Side-chain changes in a minibinder against a Bacillaceae DUF3942 protein

The starting design was a 93-residue minibinder that laid its second strand alongside a strand of the target, a DUF3942 domain-containing protein from Bacillaceae. All structures and binding outcomes were computed by a model, not measured.

Target sequence: MDRKEIADKIRQSVIDKDKELIVDTIDKLKDSIARFYIHDVALKAKYPELSWKITTEPEGIKFNYKNTSLIVLLNQEDYKITVSKKTADDETVLDEIVANNGKLTCHDGEFNIDEVDDYLAKCFATLLD

Starting design: GSFYVFYVPSKPDEFGQASSEEIALEEREETAKELGIKLKEVKIVKATPSNVLPNTEKLSKKVKPVIKPDGVVIYTNGDAVKVPLKNLLKLNN

Co-folded model of the target and the binder:
Amino acid sequence: MDRKEIADKIRQSVIDKDKELIVDTIDKLKDSIARFYIHDVALKAKYPELSWKITTEPEGIKFNYKNTSLIVLLNQEDYKITVSKKTADDETVLDEIVANNGKLTCHDGEFNIDEVDDYLAKCFATLLD
Amino acid sequence: GSFYVFYVPSKPDEFGQASSEEIALEEREETAKELGIKLKEVKIVKATPSNVLPNTEKLSKKVKPVIKPDGVVIYTNGDAVKVPLKNLLKLNN
């Protein structure tokens, strides 16, 4: 095995770990949003116009309240997670999440799971007044 | 309180929850259209959540249905909700 072959195998190993990180991240996003519904909303029974669902093609989660949806989807071709707000009249990308060299980044820098609070607020804060 | 679970037995990773029967029926129609399957392939069940939710506990477990021959078991916050088959038939007719 020559030096070029060793370097190519190392590069491929890094790429594969980044893909695993993104797959783990979409699972964490799905769990976080479903947990918000179960823990903070359904048990309180205040909001009868709520629903959410898990999808597989593309993999993700959709969380609905009234005419507004928070949509989180993994594009398996480029391993990018897109976070969107959809209303009856508009669809806006809130964020895009990628893994590069073992780091998760989003529009505002390093991604962490606490960003879900911001996504929920951007979609629903004005509907809860 | 009660909630409604909609799920696809042939695709057990395709599932969701709705807070009312009206919304669950709408989600069933949308799900069938999106997946290109018949309406009757999307099932609805009325369920109640477990009351075993700690206020400060970190929720790290995935929410995932387990399809059984006689019903659906749904893990919520580490708990399981089992819905009898006869309740499934009432909602899906």

Binder Phe15, Gln17 and Ser19 made backbone hydrogen bonds with target Ile54, Trp52 and Leu50, respectively. From the binder's first helix, Glu27 hydrogen-bonded to target Ser51 and Asn64, while Glu30 and Glu34 formed salt bridges with target Lys62 and Lys53. Every change was made to the binder, and each variant was built from and compared with the parent, the best design up to that point.

1. Gln17Met strengthened the modelled interaction and was carried forward. Glutamine had rested against target Tyr37 and Trp52. Methionine kept these contacts and the backbone pairing, and also reached target Ile38 as the binder shifted. Its flexible, nonpolar side chain probably suited this hydrophobic patch better than an amide.

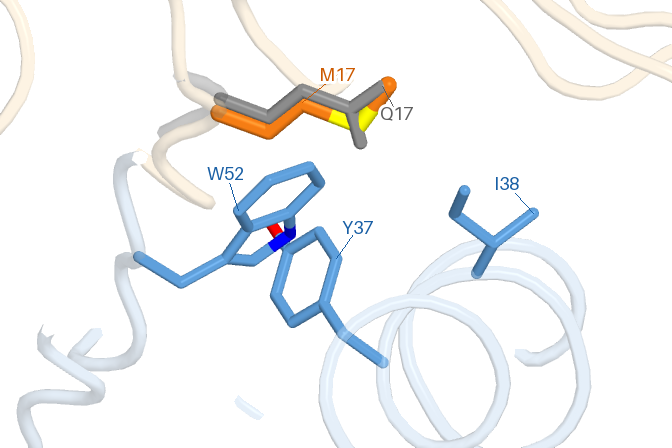
Gln17Met, with the old side chain in gray, the new one in orange, and target Tyr37, Ile38 and Trp52 in blue. Only one of the repeated predictions is pictured each time, with dashes for its possible hydrogen bonds; the text follows the consensus of the predictions, so the two can differ.

2. Met17Gln + Gly71Glu was inferior by the score. Restoring glutamine removed the contact with target Ile38, and binder Ser19 traded a hydrogen bond to target Tyr37 for one to the backbone of target Pro48. Binder position 71 had no lasting target contact in either form, making the reversion the likelier cause.

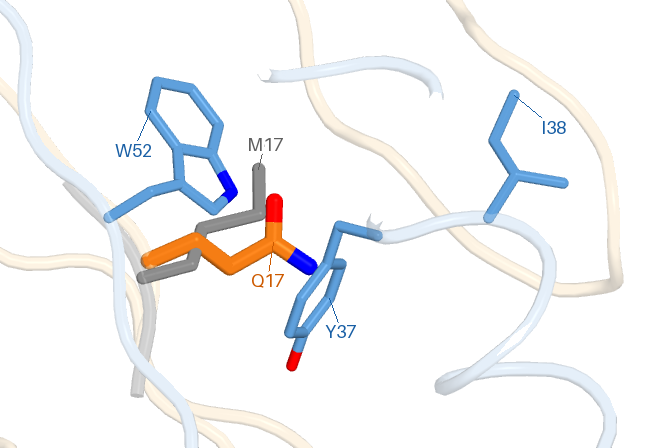
Met17Gln beside target Tyr37, Ile38 and Trp52.

3. Glu30Gln left the modelled interaction essentially unchanged and was not kept. The helix lost its salt bridge to target Lys62, but binder Ala18 and Thr31 gained hydrogen bonds to target Tyr37 and Lys53, which may have compensated.

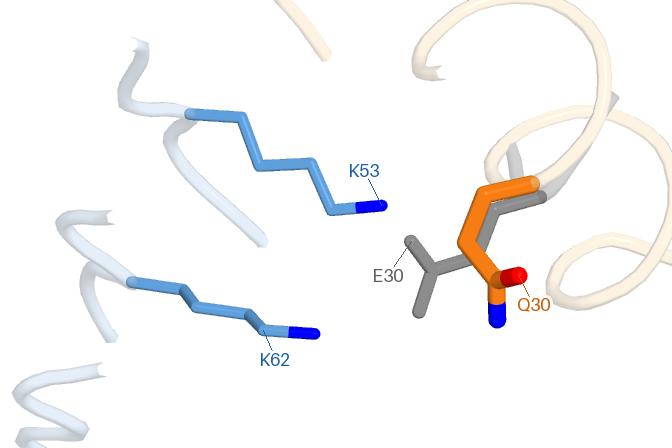
Glu30Gln with target Lys53 and Lys62.

4. Gly16Glu + Pro69Tyr was expected to be a much weaker binder, and it could not be placed reliably on the target. In the parent, Gly16 lay in the pairing strand, grazing target Trp52 and Lys53, whereas loop residue Pro69 made no consistent contact. A side chain at position 16 may have disturbed the pairing, although neither change was tested alone.

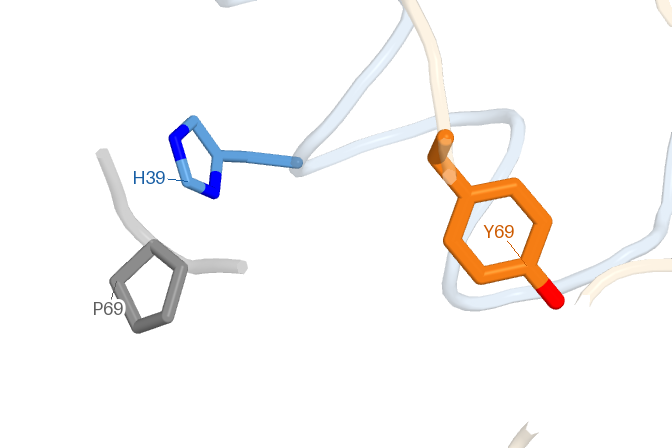
Pro69Tyr, laid onto the parent's pose, with target His39.

5. Phe15His + Leu91Phe scored about level with the parent, which was retained. Like phenylalanine, histidine lay against target Trp52 and Ile54 and preserved the backbone bond, suggesting that a more polar ring could serve here. Binder position 91 did not steadily engage the target before or after.

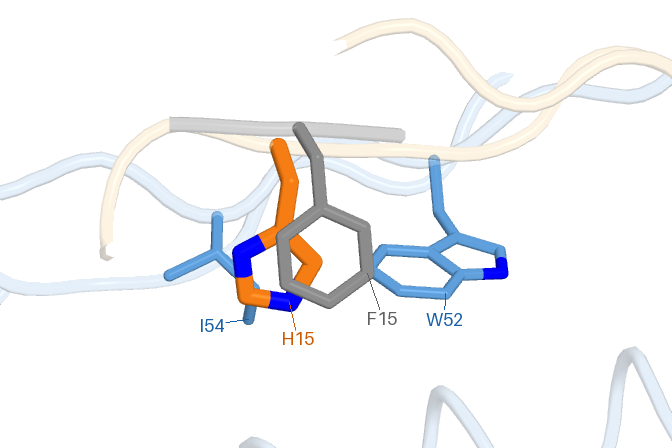
Phe15His against target Trp52 and Ile54.

6. Asp13Tyr made no appreciable difference to predicted binding and was set aside. Both side chains only brushed target Ile54 and Thr56 from this binder loop, so the larger ring apparently found little extra surface to cover.

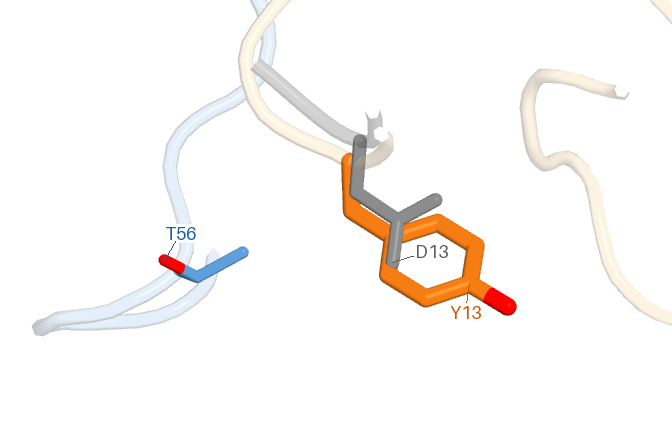
Asp13Tyr near target Thr56.

7. With Gly16Asp + Asn92Gln, the modelled interaction became far weaker, and no dependable binding arrangement emerged. The parent's Asn92 had leaned on target Asp27, so its replacement may have mattered. However, an acidic residue again replaced binder Gly16, adding to the suspicion that this strand position tolerated bulk or negative charge poorly.

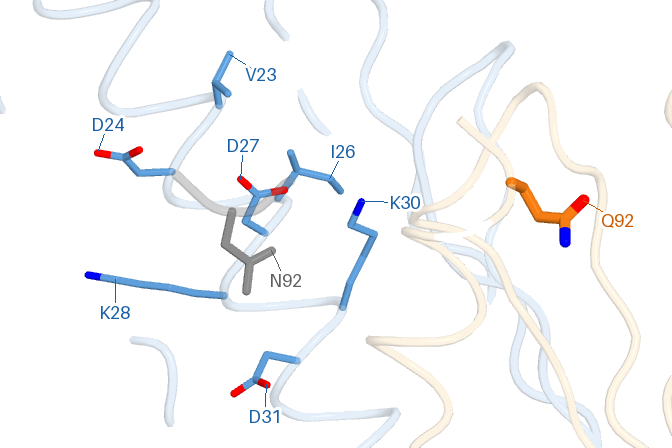
Asn92Gln, superimposed on the parent's pose, with target residues including Asp24, Asp27 and Asp31.

8. Glu27Pro weakened the modelled interaction. Glutamate had hydrogen-bonded to target Ser51 and Asn64 and, in this parent, formed a salt bridge with target Lys53. Proline only skimmed Ser51 and Lys53, although binder Thr31 gained a hydrogen bond to the lysine. The lost polar contacts probably explained the decline, perhaps together with proline's tendency to distort a helix.

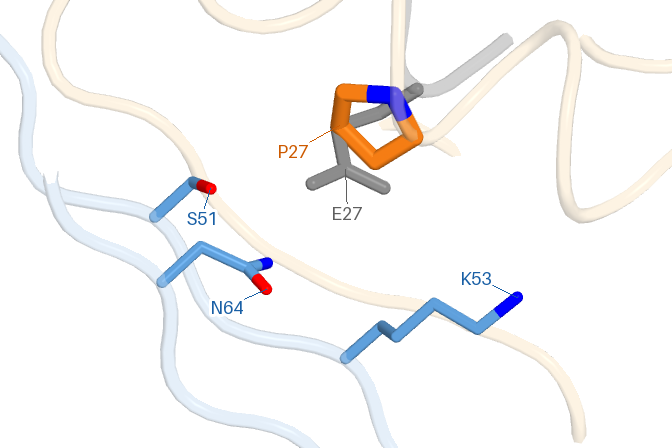
Glu27Pro with target Ser51, Lys53 and Asn64.

9. Ala18Asn + Glu30Tyr was greatly inferior by the score, and its position on the target was uncertain. Binder Ala18 had lightly touched target Tyr37, Leu50 and Ser51. Because variant 3 had tolerated losing the salt bridge to target Lys62, crowding by asparagine in the strand or tyrosine in the helix seemed a better explanation than lost charge.

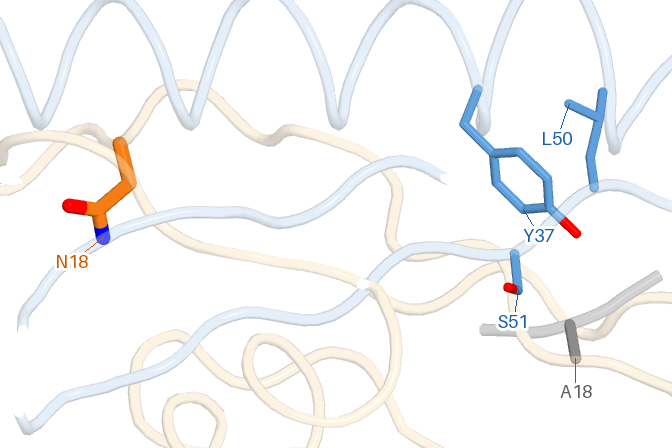
Ala18Asn, laid onto the parent's pose, with target Tyr37, Leu50 and Ser51.

10. Glu14His was expected to bind about as well as the parent and was not adopted. This loop residue kept its packing against target Thr55 and a hydrogen bond to target Thr56, but lost its packing on Thr56 and the bond to that residue's backbone. New contact with target Lys53 may have offset the loss.

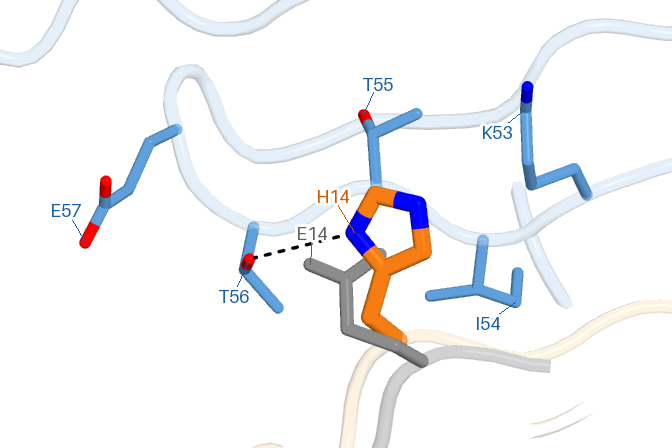
Glu14His alongside target Lys53, Thr55 and Thr56.

11. Phe6Leu + Glu34Met sharply weakened the modelled interaction and gave no trustworthy complex. Both original residues had engaged target Lys53, the ring by packing and the carboxylate through a salt bridge. Replacing both plausibly deprived the lysine of nonpolar and charged partners together, but their separate contributions were unresolved.

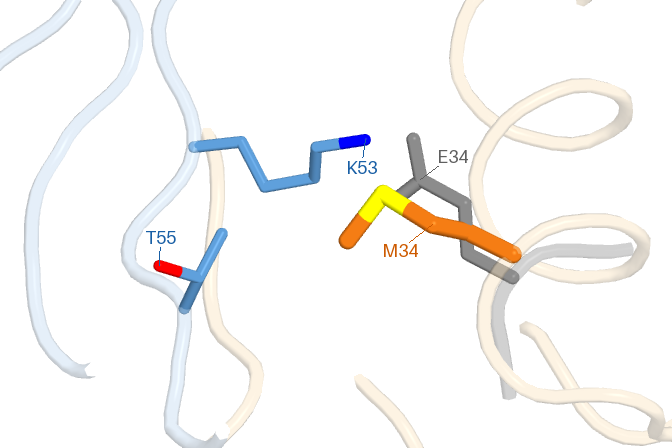
Glu34Met with target Lys53 and Thr55.

12. Ser19Ile + Asn92His was expected to be a weaker binder. Isoleucine kept the main-chain bonds at position 19 and added packing against target Tyr37 and Ala42, but lost serine's side-chain hydrogen bonds to target Tyr37 and the backbone of target Tyr47 and Leu50. A small hydroxyl may have fitted this site better. Binder position 92 also lost its contact with target Asp27, so either change could have been responsible.

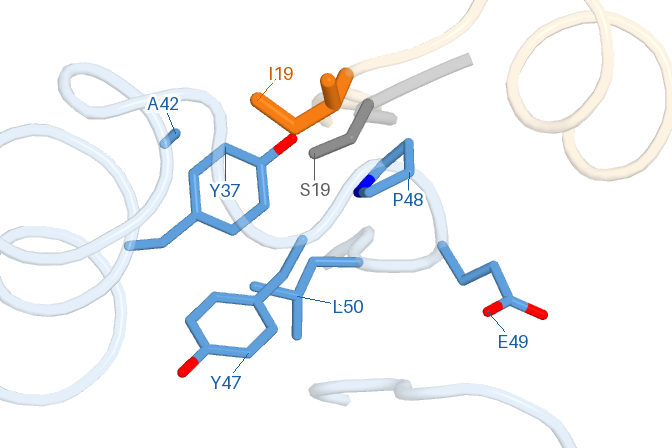
Ser19Ile among target Tyr37, Ala42, Tyr47, Pro48 and Leu50.

13. Met17Gln + Leu85Lys scored below the parent. As in variant 2, contact with target Ile38 disappeared and binder Ser19 switched a hydrogen bond from target Tyr37 to Pro48. Binder position 85 had no persistent contact before or after, which again pointed to the value of methionine.

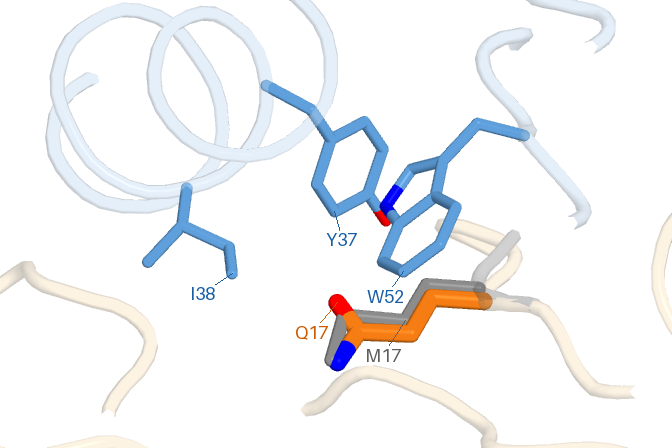
Met17Gln with target Tyr37, Ile38 and Trp52.

14. Phe15Asp made the modelled interaction much weaker, leaving the binder without a reliable placement. The ring had covered target Trp52 and Ile54. Given that histidine was tolerated, the likely problem was a short, charged side chain that offered little packing and was costly to bury.

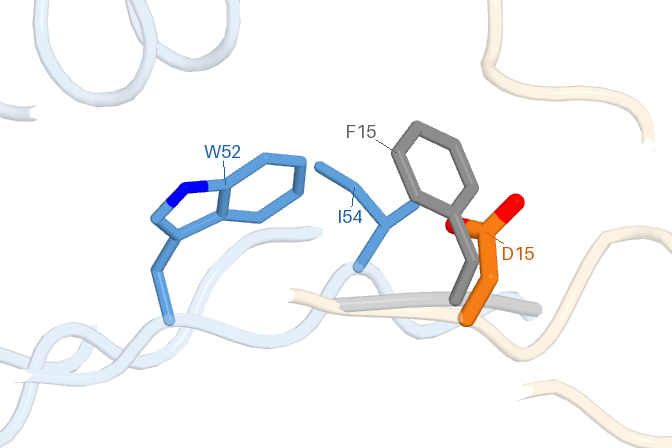
Phe15Asp beside target Trp52 and Ile54.

15. Phe3Pro was roughly neutral by the score, and the parent stood. This first-strand position lost its packing against target Ala42 and only grazed target Tyr37, while binder Thr31 gained a hydrogen bond to target Lys53. The phenyl ring therefore appeared dispensable.

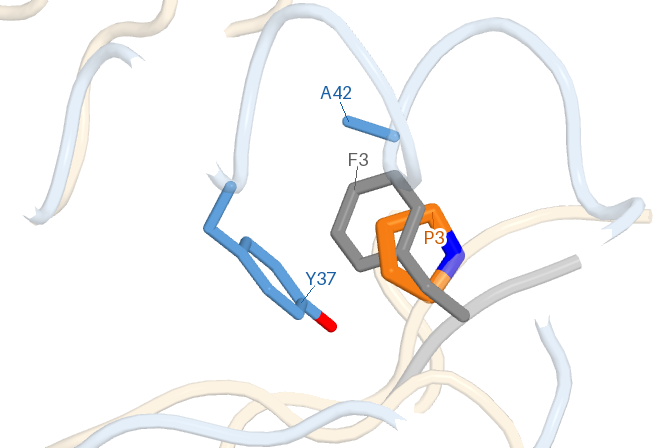
Phe3Pro with target Tyr37 and Ala42.

16. Ile23Val + Asp79Leu was far superior by the score and became the parent. Valine kept the binder helix's contact with target Glu49. Binder Asp79 had made no stable contact, whereas leucine reached from the seventh strand to target Ile38. As the binder shifted, its Val52 also met Ile38, and its Ala18 and Thr31 hydrogen-bonded to target Tyr37 and Lys53. Exchanging a charge for a nonpolar group beside Ile38 was a plausible source of the gain, although neither change was isolated.

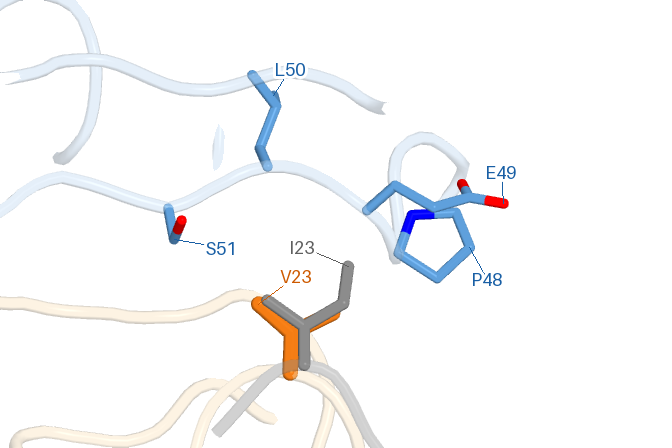
Ile23Val near target Pro48, Glu49, Leu50 and Ser51.

17. Phe3Trp was expected to be a far weaker binder. Phenylalanine had only brushed target Tyr37 in this parent, while tryptophan pressed against target Tyr37, Ile38 and Lys44. Binder Val52 and Thr76 lost their packing on target Ile38 and Arg35, and binder Lys62 lost its salt bridge to target Asp27. The larger ring seemed to gain contact at the expense of the wider interface.

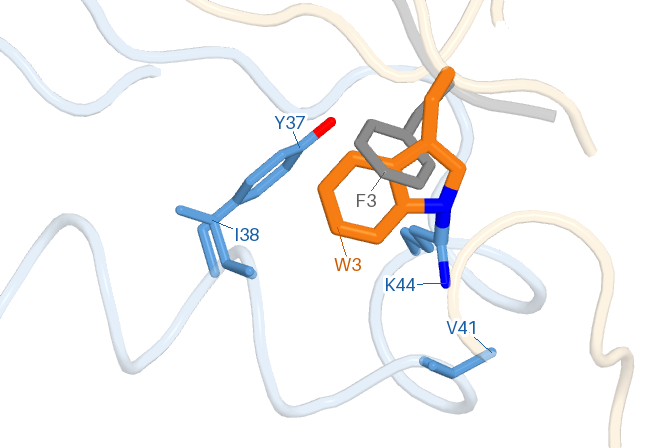
Phe3Trp with target Tyr37, Ile38, Val41 and Lys44.

18. Phe3Trp + Asn51Asp was markedly inferior by the score. Tryptophan now lay against target Ala42 and Leu43, and binder Val63 lost contact with target Ile54. Binder position 51 made no sustained contact in either form. Tryptophan alone had already caused a large predicted loss, so it was the probable cause, though the differing contacts left the mechanism unclear.

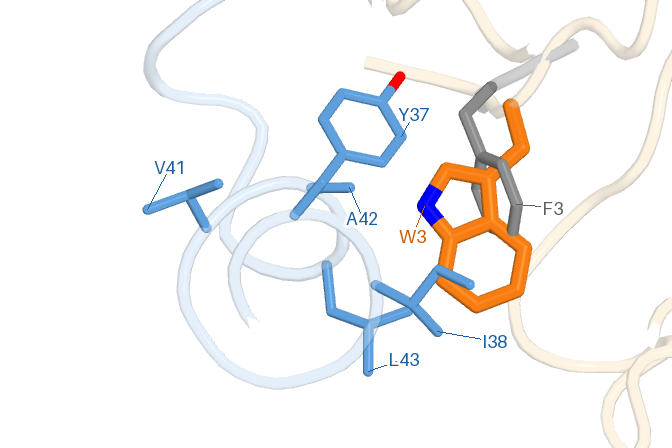
Phe3Trp with target residues including Tyr37, Ala42 and Leu43.

The best design overall was variant 16, which carried Gln17Met + Ile23Val + Asp79Leu. It had a confidently predicted interface and was expected to be a much stronger binder than the starting design.

Final design: GSFYVFYVPSKPDEFGMASSEEVALEEREETAKELGIKLKEVKIVKATPSNVLPNTEKLSKKVKPVIKPDGVVIYTNGLAVKVPLKNLLKLNN

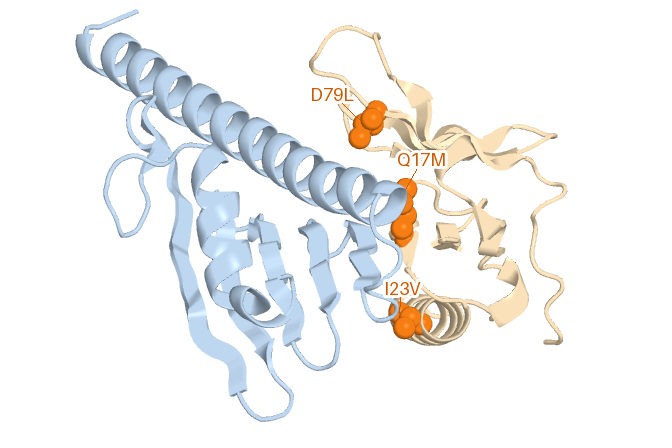
The final complex, with the target in pale blue, the binder in pale orange and the side chains that differ from the start as orange spheres.

The predictions favored a binder that paired a strand with target Leu50 to Ile54 and covered the neighbouring hydrophobic surface. This meant a ring at binder position 15 against target Trp52 and Ile54, and methionine at position 17 reaching target Ile38. In the best design, binder Val52, Leu79 and Val81 also gathered around that isoleucine. Around this core, the predictions favored binder Glu27 facing target Ser51 and Asn64. Less certainly, they supported keeping the hydroxyl of binder Ser19, and binder Phe6 and Glu34 around target Lys53.

Binder positions 13, 14 and 30 each accepted a substitution without predicted benefit. The predictions disfavored aspartate at 15, glutamine at 17, proline at 27, tryptophan at 3 and, on the evidence of paired changes only, acidic residues in place of Gly16.